An Antibody Fv Against an Archaeal Ribbon-Helix-Helix Protein

Near the end of the target chain, the second of its two tryptophans offers a broad aromatic surface, and an antibody Fv sits with part of its light chain against it. The target is a ribbon-helix-helix protein of the CopG family, from Archaea; proteins of this family are typically DNA-binding regulators. The binder has two chains, VH and VL. All the structures and binding effects described here are computed predictions, not results from the laboratory.

Target sequence: MSKKSVSLRLKEATLDYLTQKAEAENLSLSDVIRRLLAKAIDIDKEEKAIEMYREGKVSLGRASEIADVSIWEMEELLKERGISLQLSAESLKEGLKNIRETWKKK

Starting design, VH and VL: VH: QVQLLQSGAELVRPGSSVKISCKASGYTFTDSNMHWVKQRPGQGLEWIGQINPGIGTTHYNGNFRDKATLTADKSSSTAYMHLSSLTSEDSAVYFCARDVPGSIILAYWGQGTLVTVSA VL: DIQMTQSPASLSVSVGETVTITCRASENIRNYLIWYQQKQGKSPQLLVYAASNLVDGVPSRFSGSGSGTQYSLKINSLQSEDFGSYYCQHNDYMPLTFGAGTKLEIK

This is the structural model for those sequences.
Amino acid sequence: MSKKSVSLRLKEATLDYLTQKAEAENLSLSDVIRRLLAKAIDIDKEEKAIEMYREGKVSLGRASEIADVSIWEMEELLKERGISLQLSAESLKEGLKNIRETWKKK
Amino acid sequence: QVQLLQSGAELVRPGSSVKISCKASGYTFTDSNMHWVKQRPGQGLEWIGQINPGIGTTHYNGNFRDKATLTADKSSSTAYMHLSSLTSEDSAVYFCARDVPGSIILAYWGQGTLVTVSA
Amino acid sequence: DIQMTQSPASLSVSVGETVTITCRASENIRNYLIWYQQKQGKSPQLLVYAASNLVDGVPSRFSGSGSGTQYSLKINSLQSEDFGSYYCQHNDYMPLTFGAGTKLEIK
Repeated sequence: MSKKSVSLRLKEATLDYLTQKAEAENLSLSDVIRRLLAKAIDIDKEEKAIEMYREGKVSLGRASEIADVSIWEMEELLKERGISLQLSAESLKEGLKNIRETWKKK
Repeated sequence: QVQLLQSGAELVRPGSSVKISCKASGYTFTDSNMHWVKQRPGQGLEWIGQINPGIGTTHYNGNFRDKATLTADKSSSTAYMHLSSLTSEDSAVYFCARDVPGSIILAYWGQGTLVTVSA
Repeated sequence: DIQMTQSPASLSVSVGETVTITCRASENIRNYLIWYQQKQGKSPQLLVYAASNLVDGVPSRFSGSGSGTQYSLKINSLQSEDFGSYYCQHNDYMPLTFGAGTKLEIK
């Protein structure tokens, strides 16, 4: 994947923070910016996946793909947001507890 | 026991509208999304959309975005589908179906509501 | 949107025969595949979820299989009560889409 040049203006306080961080870590300013942007993008993907799953728009597997995490990690992200009650094996069993009544076995 | 009881058959004229109800019982209404499905006579199933009655969000099949409006009343545990600008293409049986919490599995279905659009 | 291609459209078979209905998704649906049975004049009834999990109460002569884009419903030793229509559906992401259905007629 090729890199492309982008120019933008930053507030002085933001640039000062980034410059100090680059000096403290013995990295270029560009390296620090790239790392922080990558981290922010990861968070953005996770938040998007959580919201889409909460809205019922995606399966758990699709949510994990959107967030770029494992199924296990996706479950942990959802638990942190209070969605864990909907994900338990107990919740699935509860949701299907009456399904047998729709089927007559002979 | 989970039960979805739909309103009765409708005979309506082209250009009018109809509102179908789906009363839920036997589970916590806000724990599951409610879906709506169309079946024309002798035809297959077509998903219309879903509503999350807990947070109020909806999602529609694009074919129905200008046709169907889904609402829910938490106090009566009833979901509604409003169909507008009816044509003969809208003559069908319409089902409500409840999914399972945390998944998109349409596990329990209403009995269906026949809508007939006739001049 | 995911398109579901179901075959055959209809099948005429005798009691005791084994049938297989197939369903192809236009993209990988990660086993988020549902099968329904619908008797004439009735609501659809959940048979299988997650491609291969039989719903409690479904006779063991039914089985679901597949992965990726290719899925199947198999009925061993067909019984007279198995007459009706069968639909596949994906539940990977919105919009949900169904296969066109398979009408199973008993000879």

Residues are numbered sequentially along each chain, not by an antibody numbering scheme. The tryptophan is target Trp103. In the starting model, VL framework residues Gln37, Gln45, Leu47 and Val58 lie against it, and the backbone of VL Leu46 hydrogen-bonds to it. Farther along, VH Tyr108 contacts target Asn98 and Ile99, and VH Val100 rests on Gly95 and Leu96. At the other end, the light chain meets a charged patch: VL Glu27 and Asp92 form salt bridges with target Arg62, and VL Arg30 forms one with Glu65. VL Met94 lies beside target Lys57. Each mutant below is compared with the parent, the best design up to that point, which at first is the starting design.

The first mutant carries one replacement, VH Thr57 to Arg. In the parent, Thr57 lies in CDR-H2 and makes no lasting contact with the target. So here is the deal with the Arg57 mutant: it is predicted to bind the target about the same, and the parent stays. The modelled Arg57 forms salt bridges with target Glu51 and Glu55, but it also lies close to Arg54. Repulsion between the two positive charges may offset the new attraction.

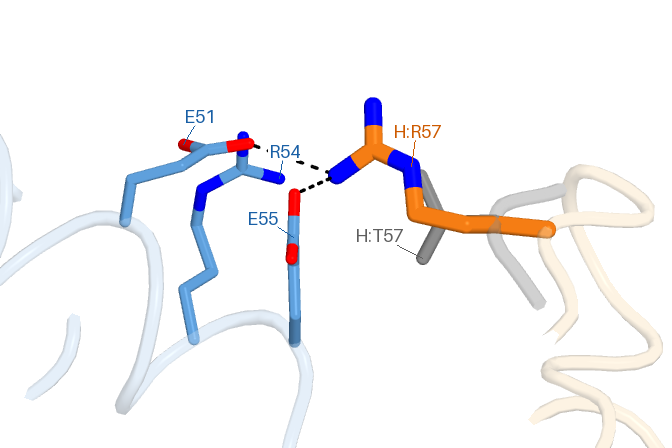
Close-up of VH Thr57 to Arg near target Glu51, Arg54 and Glu55, with the old side chain gray, the new one orange and the target's residues blue. Dashes in these pictures mark polar contacts in a single prediction; the description keeps to bonds found in a majority of the models.

The next mutant has VL Met94 to Glu, in CDR-L3. Met94 pairs backbone to backbone with target Lys57 and rests against that residue. The Glu94 mutant probably binds as strongly as the parent, by prediction, and is not carried forward. Glu94 keeps both contacts, and no salt bridge to Lys57 appears in the model. The backbone pairing does not depend on the side chain, which may be why the change is tolerated.

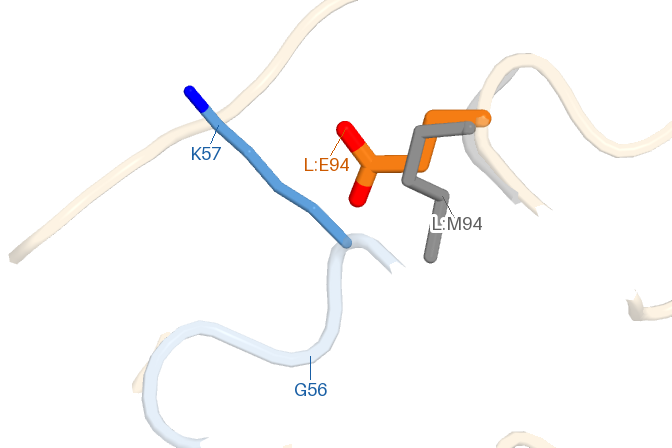
Close-up of VL Met94 to Glu beside target Gly56 and Lys57.

Another single replacement is VH Arg98 to Leu, at the base of CDR-H3. Arg98 only grazes target Gly95. For the binder in complex with the target, the Leu98 mutant is predicted to be an affinity-neutral change, and the parent stays. Leu98 has no lasting target contact. Nearby, VH Tyr108 loses side-chain hydrogen bonds to the backbones of Asn98 and Ile99, while VH Ala107 settles on Ile99 and VL Pro59 on Trp103. With so little contact at position 98 to begin with, the loss of a long charged side chain probably costs little.

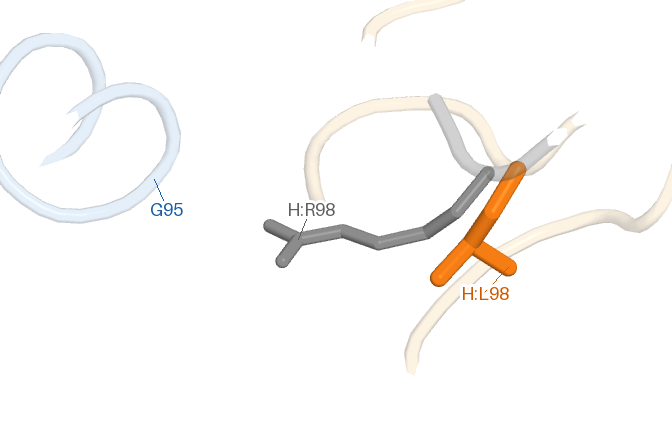
Close-up of VH Arg98 to Leu near target Gly95.

VL Met94 now changes to Val. The parent's Met94 has the contacts with Lys57 already described. The deal with the Val94 mutant is this: it is predicted to bind the target better, and it becomes the parent. Val94 keeps the backbone pairing and the contact with Lys57, and the side chain of VH Gln50 gains a hydrogen bond to the backbone of Gly56. That same bond appears in the Glu94 mutant, which shows no predicted gain, so the contacts do not explain the improvement.

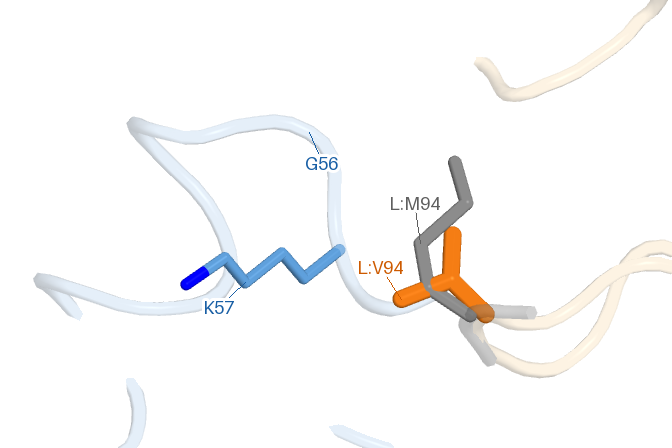
Close-up of VL Met94 to Val beside target Gly56 and Lys57.

The next mutant has VL Asp92 to Gln, also in CDR-L3. Asp92 has the richest contacts on the light chain: its backbone hydrogen-bonds to both the backbone and the side chain of target Ser59, and its own side chain bonds to Ser59 and forms a salt bridge with Arg62. The Gln92 mutant probably binds much less strongly, according to the prediction, and the parent stays. Gln92 keeps the backbone bonds and still touches Arg62, but both its salt bridge and that of VL Glu27 to Arg62 are gone. A likely reason is that neutral Gln gives up charge pairing and gains no new contact in return.

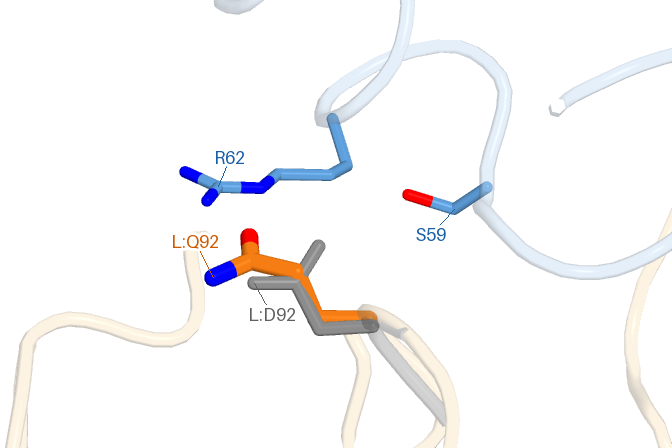
Close-up of VL Asp92 to Gln near target Ser59 and Arg62.

In the heavy chain, VH Gly102 is replaced by Phe. Gly102, in CDR-H3, hydrogen-bonds through its backbone to target Tyr53. For the binder in complex with the target, the Phe102 mutant is predicted to be an affinity-neutral change, so it is set aside. The backbone bond survives, and the ring gains contact with Tyr53 and Ile83. Meanwhile VH Asn52 loses its bond to the backbone of Arg54, and VH Ile55 leaves Arg54 and Glu55. The new aromatic contact may simply be balanced by these losses.

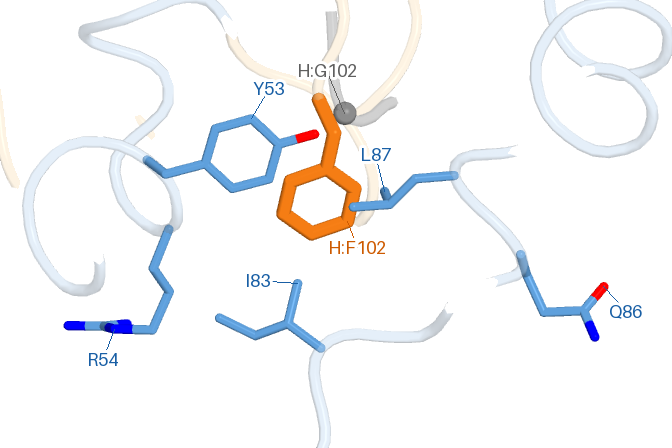
Close-up of VH Gly102 to Phe near target Tyr53, Arg54, Ile83, Gln86 and Leu87.

Four replacements come together in the next mutant: VH Thr58 to Ser, VH His59 to Val, VL Val55 to Met and VL Asp92 to Met. In the parent, Thr58 and His59 lightly brush target Lys57, Val55 lies against Ile99, and Asp92 holds Ser59 and Arg62. The deal with this quadruple mutant is that it is predicted to bind the target far worse, and the parent stays. Ser58 has no lasting contact, Val59 grazes Glu55, and Met55 reaches Leu96 as well as Ile99. Met92 still touches Arg62 but has lost every bond to Ser59 and the salt bridge. Nonpolar Met cannot pair with Arg62's charge, which may contribute, though the four effects cannot be separated.

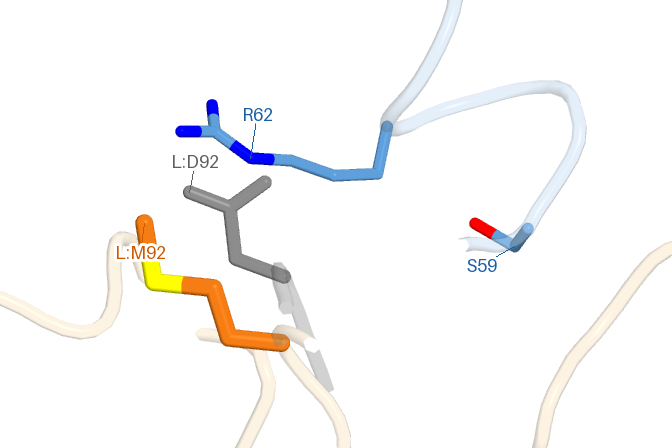
Close-up of VL Asp92 to Met near target Ser59 and Arg62.

VH Asn52 to Lys is a single replacement in CDR-H2. The side chain of Asn52 hydrogen-bonds to the backbone of target Arg54. The Lys52 mutant probably binds as strongly as the parent, by prediction, and is not carried forward. Lys52 loses that bond and lies against Arg54 and Glu55, while VH Ile55 loses its contact with Glu55. Lys52 sits between a like charge and an opposite one, so the two influences may roughly cancel.

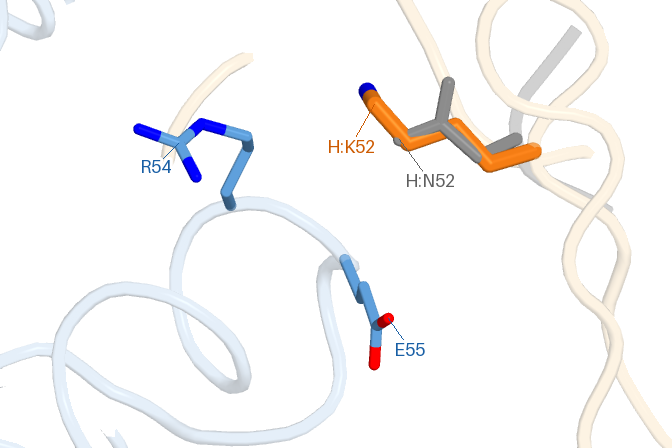
Close-up of VH Asn52 to Lys near target Arg54 and Glu55.

The next mutant changes only the light chain, at four places: Arg30 to Gln, Tyr49 to Trp, Val55 to Trp and Val94 to Pro. Arg30 forms a salt bridge with target Glu65, Tyr49 covers Leu92 and Leu96, Val55 meets Ile99, and Val94 pairs with Lys57. For the binder in complex with the target, this mutant is predicted to be a strongly affinity-reducing change, and the parent stays. The model does not place the new side chains reliably, so no new contacts can be described. The extra bulk of two Trp residues is one possible cause, but the changes are not separated.

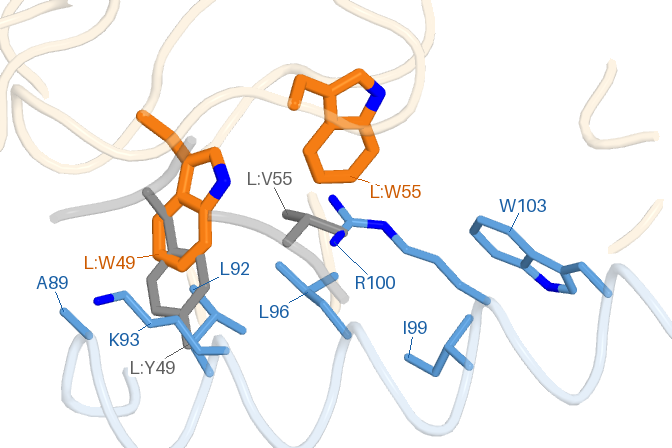
Close-up of VL Tyr49 to Trp and Val55 to Trp near target Ala89, Leu92, Lys93, Leu96, Ile99, Arg100 and Trp103.

Another quadruple mutant combines VH Thr58 to Leu, VH Ala107 to Pro, VL Tyr32 to Ser and VL Asp92 to Ser. Thr58 brushes Lys57, and Ala107 brushes Leu96 and Ile99. Tyr32 rests on Ser59 and Gly61 and bonds to the backbone of Gly61, and Asp92 holds Ser59 and Arg62. The deal here is that the mutant is predicted to bind the target far worse, leaving the parent in place. Again the modelled complex is too uncertain for its contacts to be read. Ser is much smaller than Tyr and lacks the charge of Asp, so lost light-chain contact is a plausible but unisolated cause.

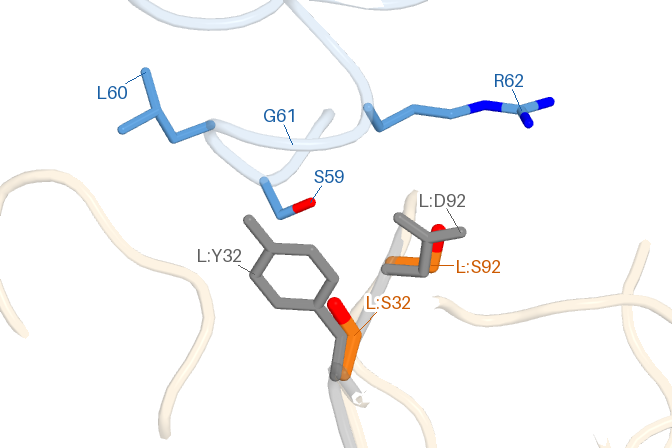
Close-up of VL Tyr32 to Ser and Asp92 to Ser near target Ser59, Leu60, Gly61 and Arg62.

The next mutant holds VH Asn33 to Tyr, VH Ile55 to Asn, VH Gly102 to Ile and VL Val55 to Ala. Asn33 bonds to the backbone of target Glu55, VH Ile55 touches Arg54 and Glu55, Gly102 bonds to Tyr53, and VL Val55 lies on Ile99. The mutant probably binds much less strongly, by prediction, and the parent stays. Tyr33 bonds to the backbones of Arg54 and Glu55 and touches Gly56, and Ile102 keeps the backbone bond while covering Tyr53 and Gln86. Asn55 makes no lasting contact, however, and Ala55 only grazes Ile99. The smaller Ala may leave Ile99 poorly covered, but no single replacement can be blamed.

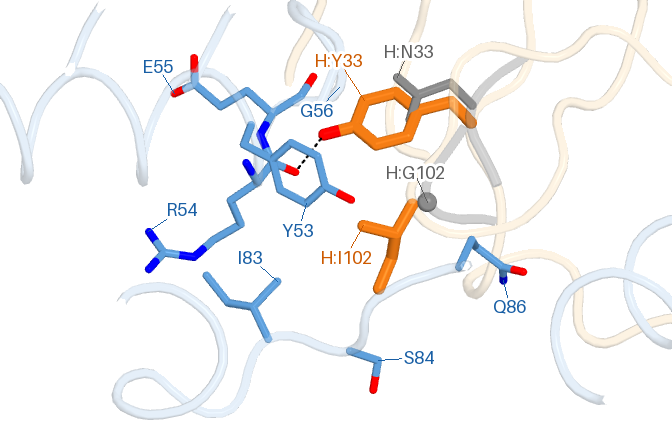
Close-up of VH Asn33 to Tyr and Gly102 to Ile near target Tyr53, Arg54, Glu55, Gly56, Ile83, Ser84 and Gln86.

Four replacements also make up the next mutant: VH Thr57 to Arg, VH Ser103 to Arg, VH Ile104 to Leu and VL Val55 to Pro. In this parent Thr57 touches target Glu55, Ser103 skims Leu87 and Leu92, Ile104 rests on Val58, and Val55 lies against Ile99. For the binder in complex with the target, this mutant is predicted to be an affinity-enhancing change, and it becomes the parent. Arg57, Leu104 and Pro55 keep their predecessors' contacts. Arg103 is the conspicuous difference: its side chain hydrogen-bonds to the backbones of Gln86, Leu87 and Ser88 and lies along Leu92. The longer, polar side chain may account for much of the gain, but the combination does not prove it.

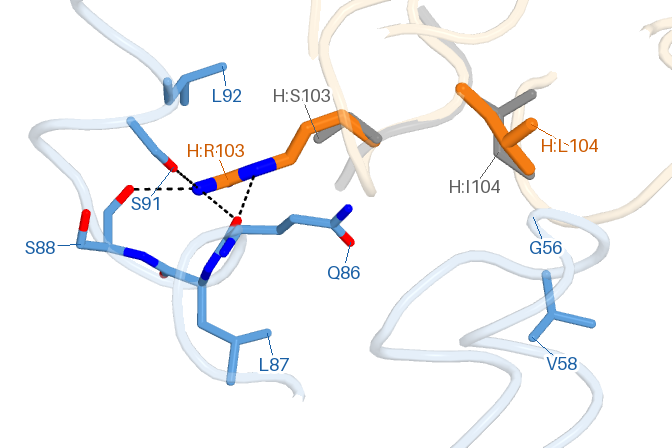
Close-up of VH Ser103 to Arg and Ile104 to Leu near target Gly56, Val58, Gln86, Leu87, Ser88, Ser91 and Leu92.

VL Val94 is next replaced by Ile. Val94 pairs through its backbone with Lys57 and touches that residue. The deal with the Ile94 mutant is that it is predicted to bind the target about the same, so the parent stays. Ile94 makes the same contacts. The two side chains are both nonpolar and close in size, which fits the small effect.

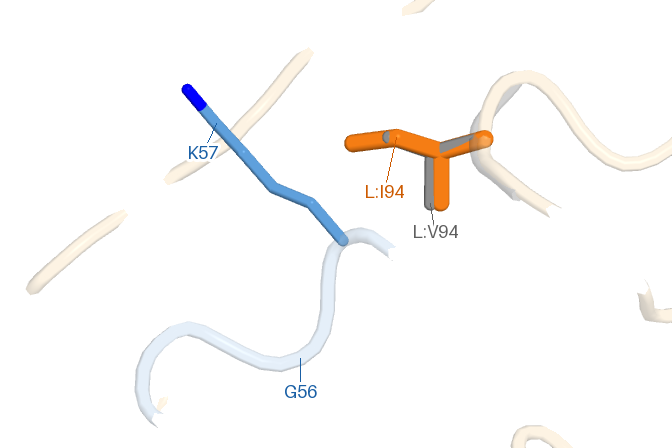
Close-up of VL Val94 to Ile beside target Gly56 and Lys57.

The replacement VH Arg57 to Tyr revisits CDR-H2. Arg57 lies against target Glu55. The Tyr57 mutant probably binds less strongly, by prediction, and is not carried forward. Tyr57 still touches Glu55, while at the far side VL Gln45 loses its contacts with Thr102 and VL Asp56 its backbone pairing with Arg100. Losing a positive charge near Glu55 may matter, although Thr57 to Arg alone brought no predicted gain, so the cause remains unclear.

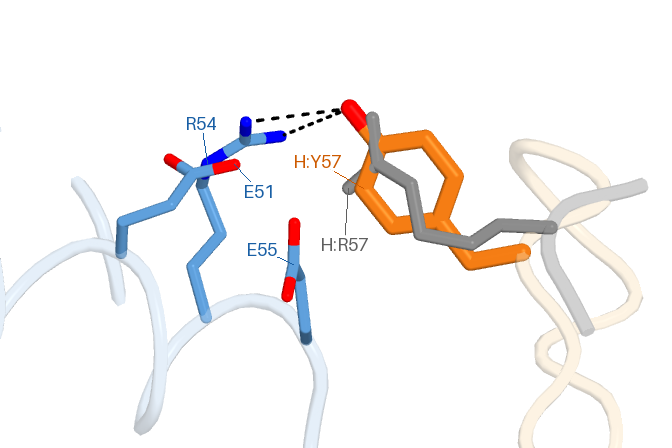
Close-up of VH Arg57 to Tyr near target Glu51, Arg54 and Glu55.

The next mutant combines VH Ile105 to Glu, VH Tyr108 to Met, VL Pro55 to Gly and VL Asp92 to Glu. Ile105 grazes Leu92; Tyr108 bonds to the backbones of Gly95 and Asn98 and covers Asn98 and Ile99; Pro55 rests on Ile99; and Asp92 holds Ser59 and Arg62. For the binder in complex with the target, this mutant is predicted to be a strongly affinity-reducing change, and the parent stays. The binder moves on the target surface. Glu105 and Met108 have no lasting contact, Gly55 only skims Arg100, and Glu92 keeps the salt bridge to Arg62 but not the bonds to Ser59. Met lacks the aromatic ring and hydroxyl of Tyr108, a likely but unisolated part of the loss.

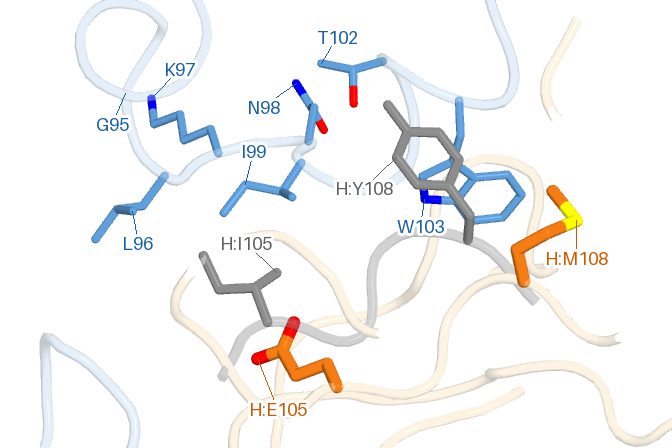
Close-up of VH Ile105 to Glu and Tyr108 to Met near target Gly95, Leu96, Lys97, Asn98, Ile99, Thr102 and Trp103.

Next come VH Val100 to Gln, VH Pro101 to Thr, VL Asp92 to Trp and VL Tyr93 to Gln, together. Val100 covers Gly95 and Leu96, Pro101 touches Gln86, Asp92 holds Ser59 and Arg62, and Tyr93 lies on Val58 and Arg62. The deal with this mutant is that it is predicted to bind the target worse, and the parent stays. Gln100 shifts to Leu92, and Thr101 just reaches Gln86. Trp92 keeps the backbone bonds to Ser59 and spreads over Gly61, Arg62 and Glu65, while Gln93 touches Val58 and bonds to Arg62. Polar Gln in place of nonpolar Val100 may weaken the fit near Leu96, but the effects are mixed.

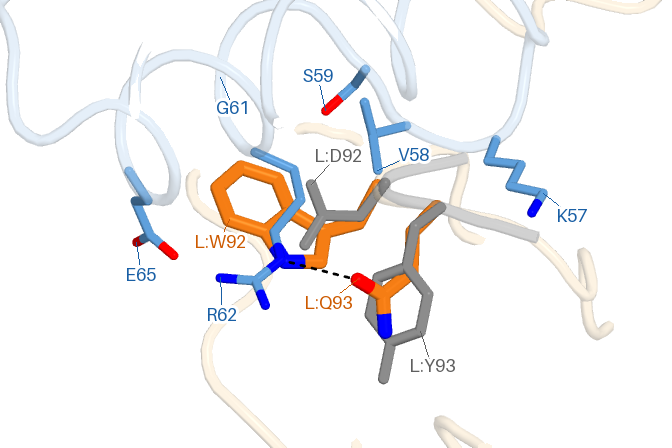
Close-up of VL Asp92 to Trp and Tyr93 to Gln near target Lys57, Val58, Ser59, Gly61, Arg62 and Glu65.

A single replacement then turns VL Asp92 into Tyr. Asp92 has its bonds to Ser59 and its salt bridge with Arg62. The Tyr92 mutant probably binds more strongly, by prediction, and becomes the parent. Tyr92 keeps the backbone bonds to Ser59, covers Gly61, Arg62 and Glu65, and hydrogen-bonds to Glu65. VL Glu27 and Arg30 lose their salt bridges, but Arg30 now bonds to Ser64 and the backbone of Gly61. The large aromatic side chain, with its polar hydroxyl, probably repays the lost charge pairing.

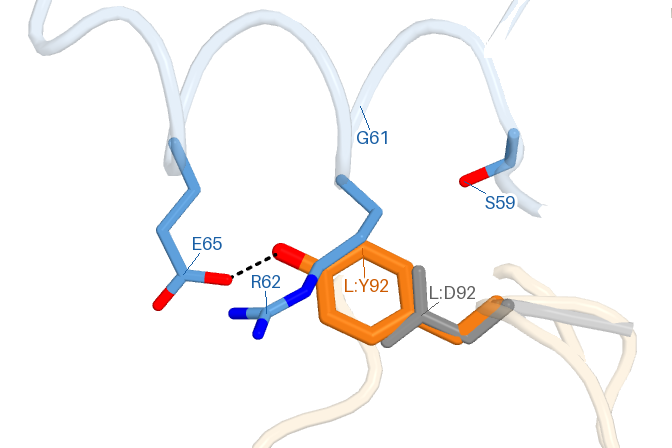
Close-up of VL Asp92 to Tyr near target Ser59, Gly61, Arg62 and Glu65.

This last mutant is the best design overall, and it is predicted to bind far better than the starting design. It differs from the start by VH Thr57 to Arg, Ser103 to Arg and Ile104 to Leu, and by VL Val55 to Pro, Asp92 to Tyr and Met94 to Val.

Final design, VH and VL: VH: QVQLLQSGAELVRPGSSVKISCKASGYTFTDSNMHWVKQRPGQGLEWIGQINPGIGRTHYNGNFRDKATLTADKSSSTAYMHLSSLTSEDSAVYFCARDVPGRLILAYWGQGTLVTVSA VL: DIQMTQSPASLSVSVGETVTITCRASENIRNYLIWYQQKQGKSPQLLVYAASNLPDGVPSRFSGSGSGTQYSLKINSLQSEDFGSYYCQHNYYVPLTFGAGTKLEIK

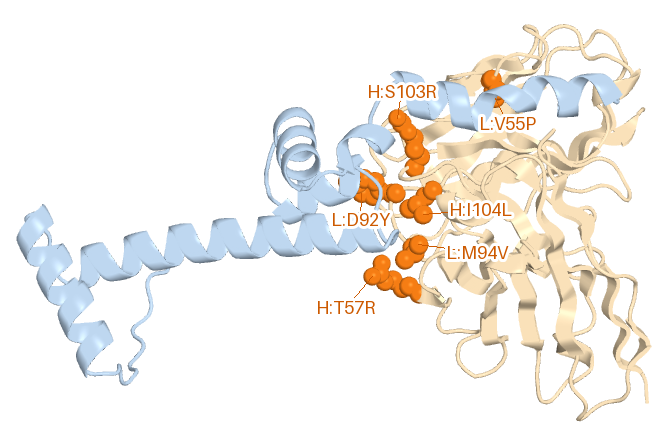
The whole final complex, with the target pale blue, the binder pale orange and the side chains that differ from the start shown as orange spheres.

What this target wants, as far as the predictions go, is a light chain that grips the stretch from Lys57 to Glu65 and a heavy chain that reaches the helix around Leu92 to Ile99. At VL position 92 they favor Tyr, which combines a broad ring with a polar group. Gln alone is strongly disfavored there, and Met, Ser, Glu and Trp appear only in losing combinations, so their own effects are unknown. Backbone bonds to Ser59 are not enough by themselves, since the Gln92 mutant keeps them. At VL position 94 the predictions favor a compact nonpolar residue, Val or Ile; Pro occurs only in a losing combination.

On the heavy chain, a long side chain able to hydrogen-bond to exposed backbone, such as Arg103, looks favorable near Gln86 to Ser88, though it was tested only alongside other changes. Arg57 is favored over Tyr57, yet it shows no advantage over Thr when introduced alone into the starting design. Tyr108 and Val100 are sensible to keep, because their replacements appear only in weaker combinations. VH positions 52, 98 and 102 tolerate the single changes tried, so they offer little predicted gain.

Around Ile99, Pro or Val at VL position 55 keeps a nonpolar contact, whereas Ala and Gly lose most of it in mutants that fare far worse. The framework contacts with Trp103 are present from start to finish and are best left in place, although most were never tested directly. The main things to avoid are giving up the contacts around Arg62 without replacing them, and changing several contact residues at once when the aim is to learn which one matters.